# Fitting a nanobody to the RYK WIF domain

How can a binder cover greasy side chains while satisfying the charges and backbone groups that lie among them? That is the problem posed by this patch of strands and loops on the WIF domain of human tyrosine-protein kinase RYK. All structures and binding outcomes here are computed, not measured.

Target sequence: LYLSEDEVRRLIGLDAELYYVRNDLISHYALSFSLLVPSETNFLHFTWHAKSKVEYKLGFQVDNVLAMDMPQVNISVQGEVPRTLSVFRVELSCTGKVDSEVMILMQLNLTVNSSKNFTVLNFKRRKMC

Starting nanobody: QLQLVESGGGLVQAGGSMRLSCAASGTILNLNMGWHRQAPGKQRELVARIYGSSTKYDDSVKGRFTISRDNTKNTVYLQMNSLKVEDTAVYYCAAAEFYFPDDGVEDYDYWGQGTQVTVSS

Numbering runs sequentially along each chain and follows no antibody scheme. Each trial makes a swap in the reference, meaning the best design so far. The first reference is the starting nanobody, which has no reliable modelled pose on the target.

## CDR2 position 51

Problem: The binder's Y51 has no contacts that can be assigned. Is the nanobody predicted to bind worse than the reference after Y51K?

Solution: Yes, it is. The pose remains uncertain, so contacts cannot explain why lysine does worse than tyrosine.

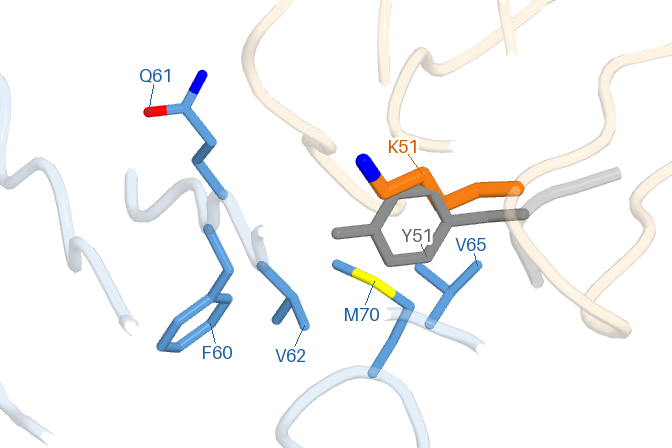
Y51K, with the old side chain in gray, the new one in orange, and target F60, Q61, V62, V65 and M70 in blue. These views use one predicted model apiece and draw its polar contacts as dashes; the discussion ignores those that don't recur across predictions.

Problem: Y51L replaces the same unplaced tyrosine with a branched hydrocarbon. Is this variant a weaker or stronger partner for the target?

Solution: Apparently neither, by prediction, and the reference stays. There is still no dependable pose to interpret.

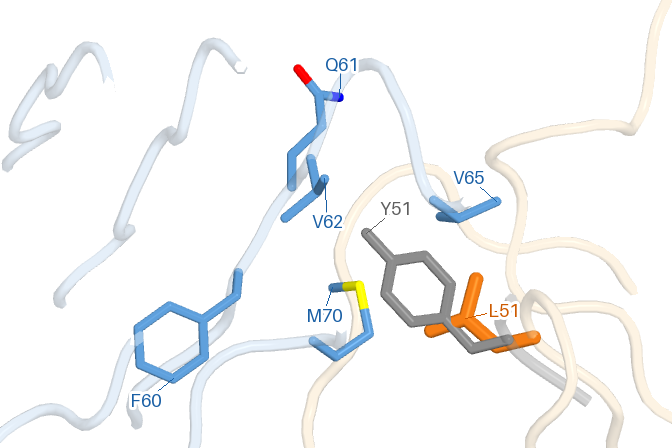
Y51L, with target F60, Q61, V62, V65 and M70.

## The middle of CDR3

Problem: The binder's Y99 also has no established partners. Where does Y99M land relative to the reference?

Solution: On par in predicted binding, so tyrosine stays. With the pose unresolved, the tie says little about what this position prefers.

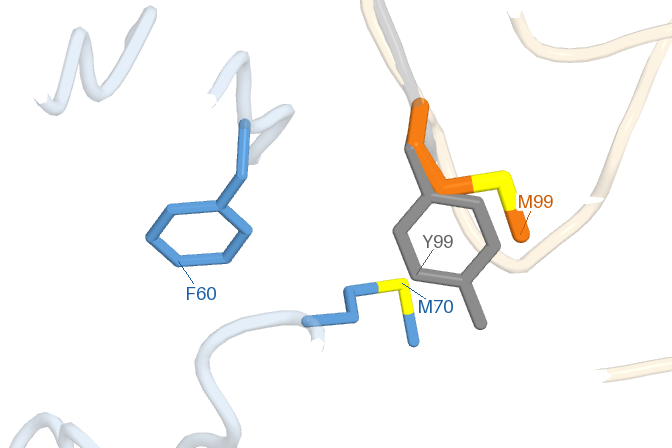
Y99M, with target F60 and M70.

Problem: F98M exchanges a rigid binder ring, its contacts unknown, for a flexible chain. Does it make a worse binder than the reference?

Solution: No, it is predicted to bind better, and F98M is carried forward. A credible pose emerges, with M98 lying against target G59, F60, Q61, L105 and Q107. Methionine probably bends to fit this strand surface in a way that phenylalanine cannot.

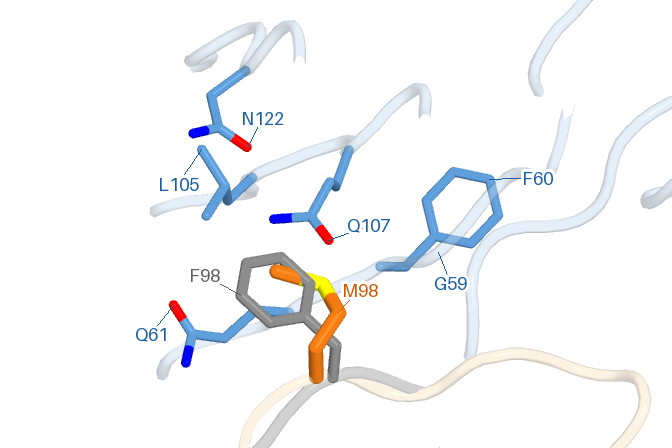
F98M, with target G59, F60, Q61, L105, Q107 and N122.

Problem: M98L puts leucine where the binder's methionine meets target G59, F60, Q61, L105 and Q107. Is the variant a weaker or stronger partner?

Solution: Weaker, the prediction suggests, and the pose becomes unreliable. Since leucine and phenylalanine both fall short, the patch seems to need a slender, unbranched shape as well as a hydrophobic one.

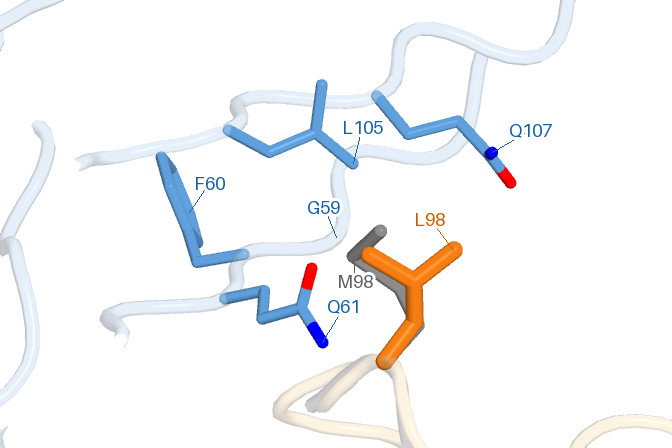
M98L, with target G59, F60, Q61, L105 and Q107.

Problem: The binder's F100 rests on target K57, L58 and G59. Where does F100E land against the reference?

Solution: Far below it in predicted binding, with no trustworthy pose. An acid might seem a good match for K57, but lysine also has a long hydrocarbon stem, which a ring probably covers better.

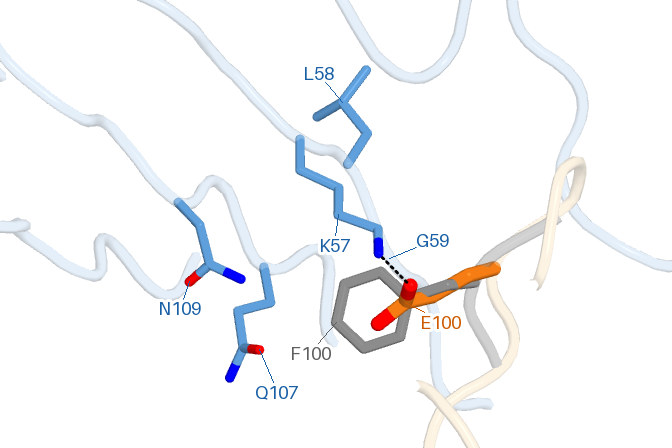
F100E, with target K57, L58, G59, Q107 and N109.

Problem: F100V offers a smaller hydrophobic group in place of the ring on target K57, L58 and G59. Is binding worse than with the reference?

Solution: Yes, computed binding is worse, and the binder's placement is in doubt. Valine is likely too short to span the surface that the ring covers.

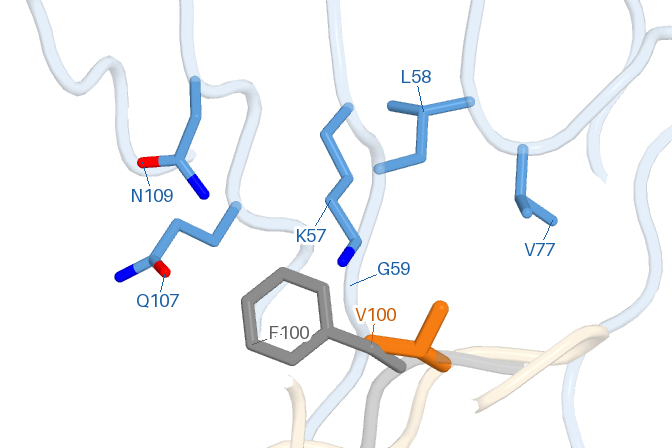
F100V, with target K57, L58, G59, V77, Q107 and N109.

Problem: F100G removes the side chain that covers target K57, L58 and G59. Does that make a weaker or stronger partner?

Solution: Much weaker, as modelled, and no clear pose survives. Glycine gives up the ring's packing and may also loosen the loop, making it costlier to hold in one shape.

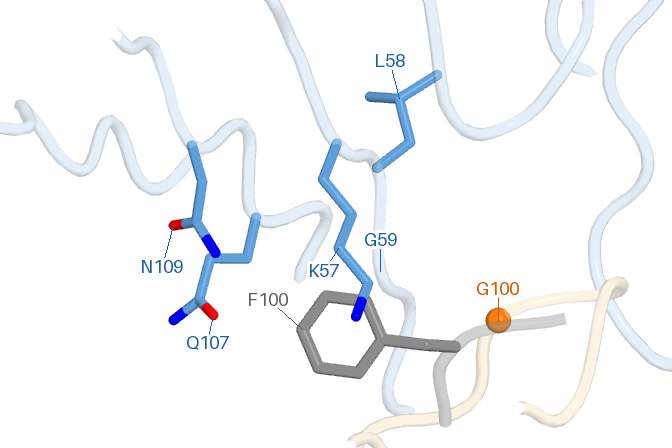
F100G, with target K57, L58, G59, Q107 and N109.

Problem: F100H substitutes a smaller, more polar ring for the one on target K57, L58 and G59. Where does it land relative to the reference?

Solution: Below it, by prediction. H100 still meets K57 and G59 but misses L58. Elsewhere, binder M98 loses target L105, while binder S54 gains target M70 and binder Y99 gains target F60. A flat ring seems to preserve a pose, but the larger, less polar phenylalanine apparently seats the loop better.

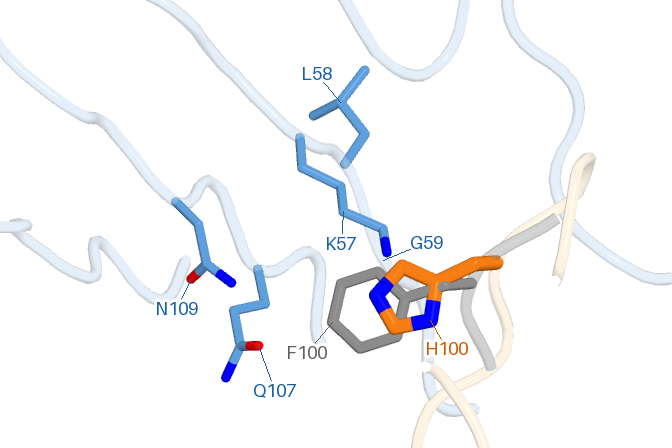
F100H, with target K57, L58, G59, Q107 and N109.

Problem: M98D places a short acid where the binder touches target G59, F60, Q61, L105 and Q107. Is this a worse binder than the reference?

Solution: Yes, it is predicted to be far worse, and its pose cannot be trusted. Aspartate lacks methionine's reach, and stripping water from its charge is probably expensive here.

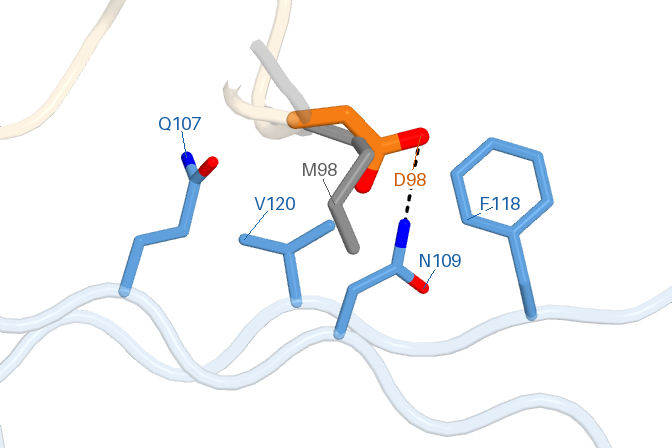
M98D, with the old binder laid onto the new pose and target Q107, N109, F118 and V120 drawn.

## Around target residues 61 to 70

Problem: In the current reference, binder Y51 hydrogen-bonds to the backbone of target V62 and leans on V65 and M70. Is the Y51I variant a weaker or stronger partner?

Solution: Much stronger, the prediction indicates, and Y51I + F98M becomes the reference. I51 keeps only the contact with M70, so the contacts alone do not explain the gain. A compact hydrophobic group may let the neighbouring loops settle better. The similar leucine makes no difference in its trial, but that design lacks F98M, so the contrast could reflect either shape or background.

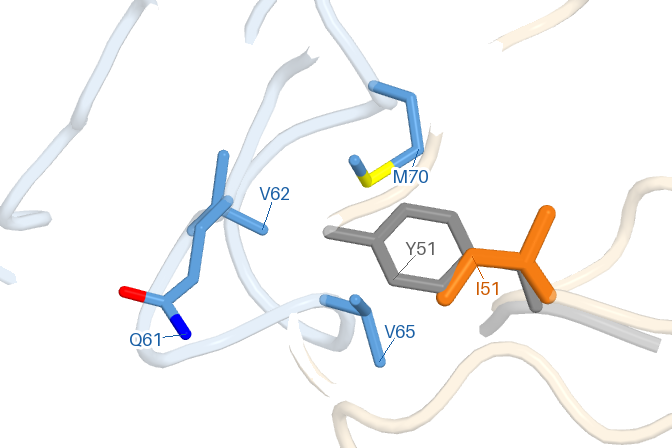
Y51I, with target Q61, V62, V65 and M70.

Problem: The backbone of binder E97 hydrogen-bonds to target Q61. Where does E97H land relative to the reference?

Solution: Below it in computed binding. The hydrogen bond disappears, and H97 only grazes target F60 and Q61. The ring may shift the loop, which would explain how a side-chain swap breaks a backbone bond.

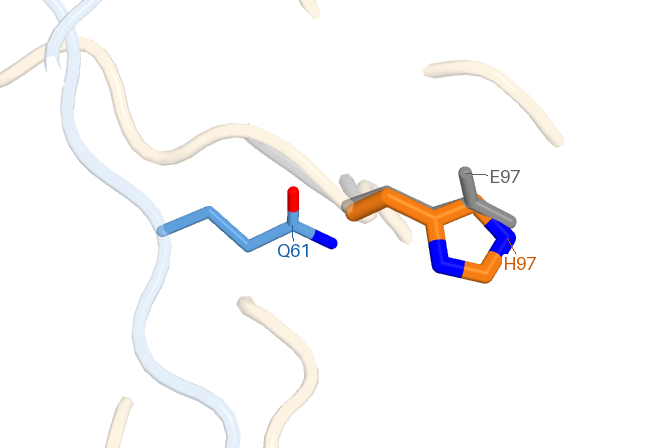
E97H, with target Q61.

Problem: Binder G52 just brushes target V65. Does the nanobody bind worse than the reference after G52W?

Solution: Yes, far worse by prediction, and it has no convincing pose. There may be no room for tryptophan, or the CDR2 turn may need backbone angles that glycine adopts most easily.

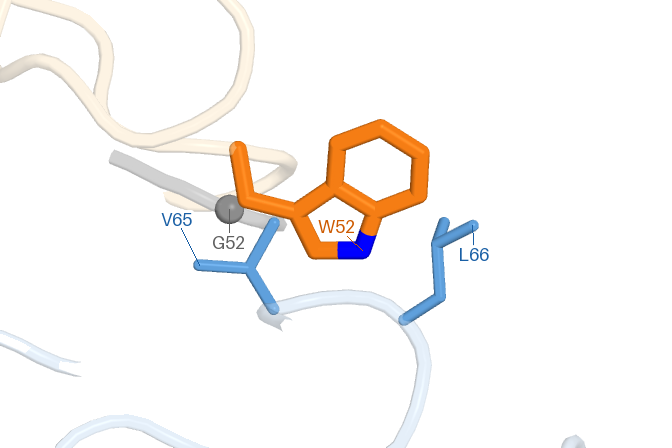
G52W, with target V65 and L66.

Problem: In CDR1, binder N30 sits against target D63 and hydrogen-bonds to the backbone of D63 and V65. Is the N30A variant a weaker or stronger partner?

Solution: Much weaker, as computed. A30 still touches D63, but the hydrogen bonds are gone. So are the contact of binder L29 with target V65 and the salt bridge from binder E106 to target K57. The amide likely pins the target loop and helps orient the whole nanobody.

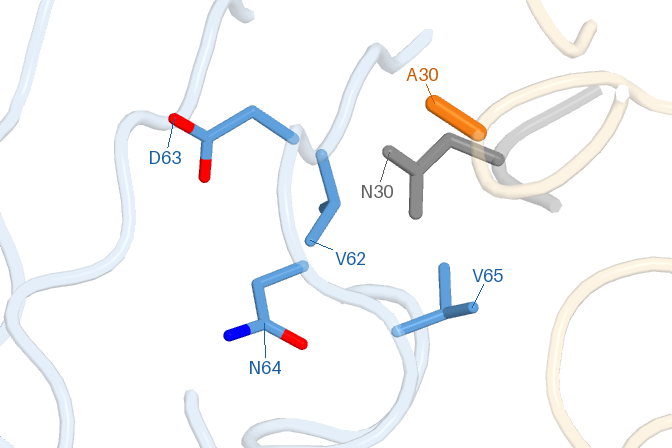
N30A, with target V62, D63, N64 and V65.

## CDR3 along the target strands

Problem: Binder D102 forms a salt bridge with target K57. Where does D102N, similar in size but neutral, land against the reference?

Solution: Above it in predicted binding, so D102N joins the reference. N102 trades the salt bridge for a hydrogen bond to target Q78. The binder has other acids near K57, so this charge may be dispensable, and an amide generally costs less to draw out of water.

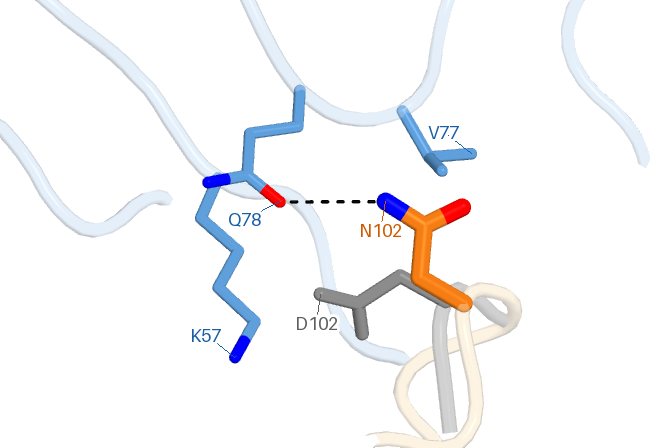
D102N, with target K57, V77 and Q78.

Problem: Binder Y99 makes a backbone-to-backbone hydrogen bond with target F60 and lies against M70. Does Y99N make a worse binder than the reference?

Solution: Yes, it is expected to bind worse, and tyrosine stays. N99 keeps both interactions, so the contacts leave the drop unexplained. Perhaps a broad ring covers methionine better than a small amide does.

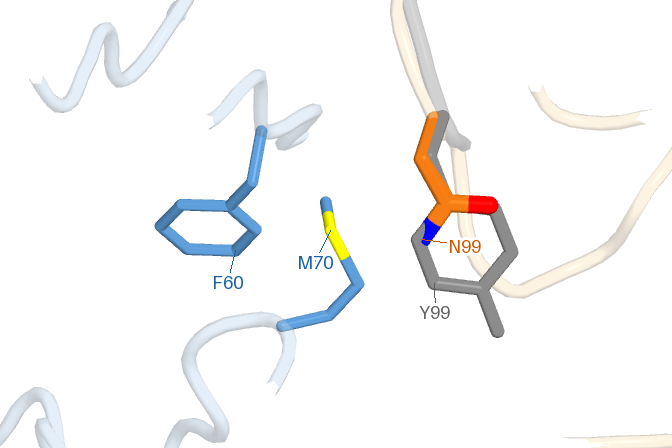
Y99N, with target F60 and M70.

## The whole interface

The best design is Y51I + F98M + D102N. It is predicted to bind far better than the start, although confidence in its modelled interface is only moderate.

Final sequence: QLQLVESGGGLVQAGGSMRLSCAASGTILNLNMGWHRQAPGKQRELVARIIGSSTKYDDSVKGRFTISRDNTKNTVYLQMNSLKVEDTAVYYCAAAEMYFPNDGVEDYDYWGQGTQVTVSS

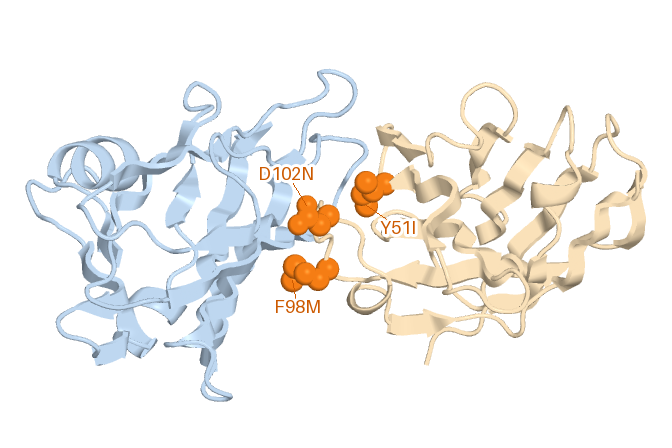
The final complex, with the target in pale blue, the binder in pale orange, and the side chains changed by Y51I + F98M + D102N as orange spheres.

What does this target want from a binder? The predictions favor a CDR3 that lies along its strands. That means flexible methionine at binder position 98 against target G59 to Q61, L105 and Q107, and a nonpolar ring at 100 over target K57 to G59. Between them, tyrosine is preferred to asparagine at 99, where the backbone pairs with target F60. Glutamate at 97 preserves a backbone bond to target Q61, and a neutral amide at 102 reaches target Q78. Binder E106 and D107 pair with target K57, and binder P101 rests on target V77, though no swap tests these directly.

On the loop side, the predictions favor asparagine at binder position 30 to grip the target backbone, isoleucine at 51 against target M70, and glycine at 52. They disfavor acids at 98 or 100, leucine or phenylalanine at 98, smaller side chains at 100, a bulky ring at 52, and loss of the amide at 30.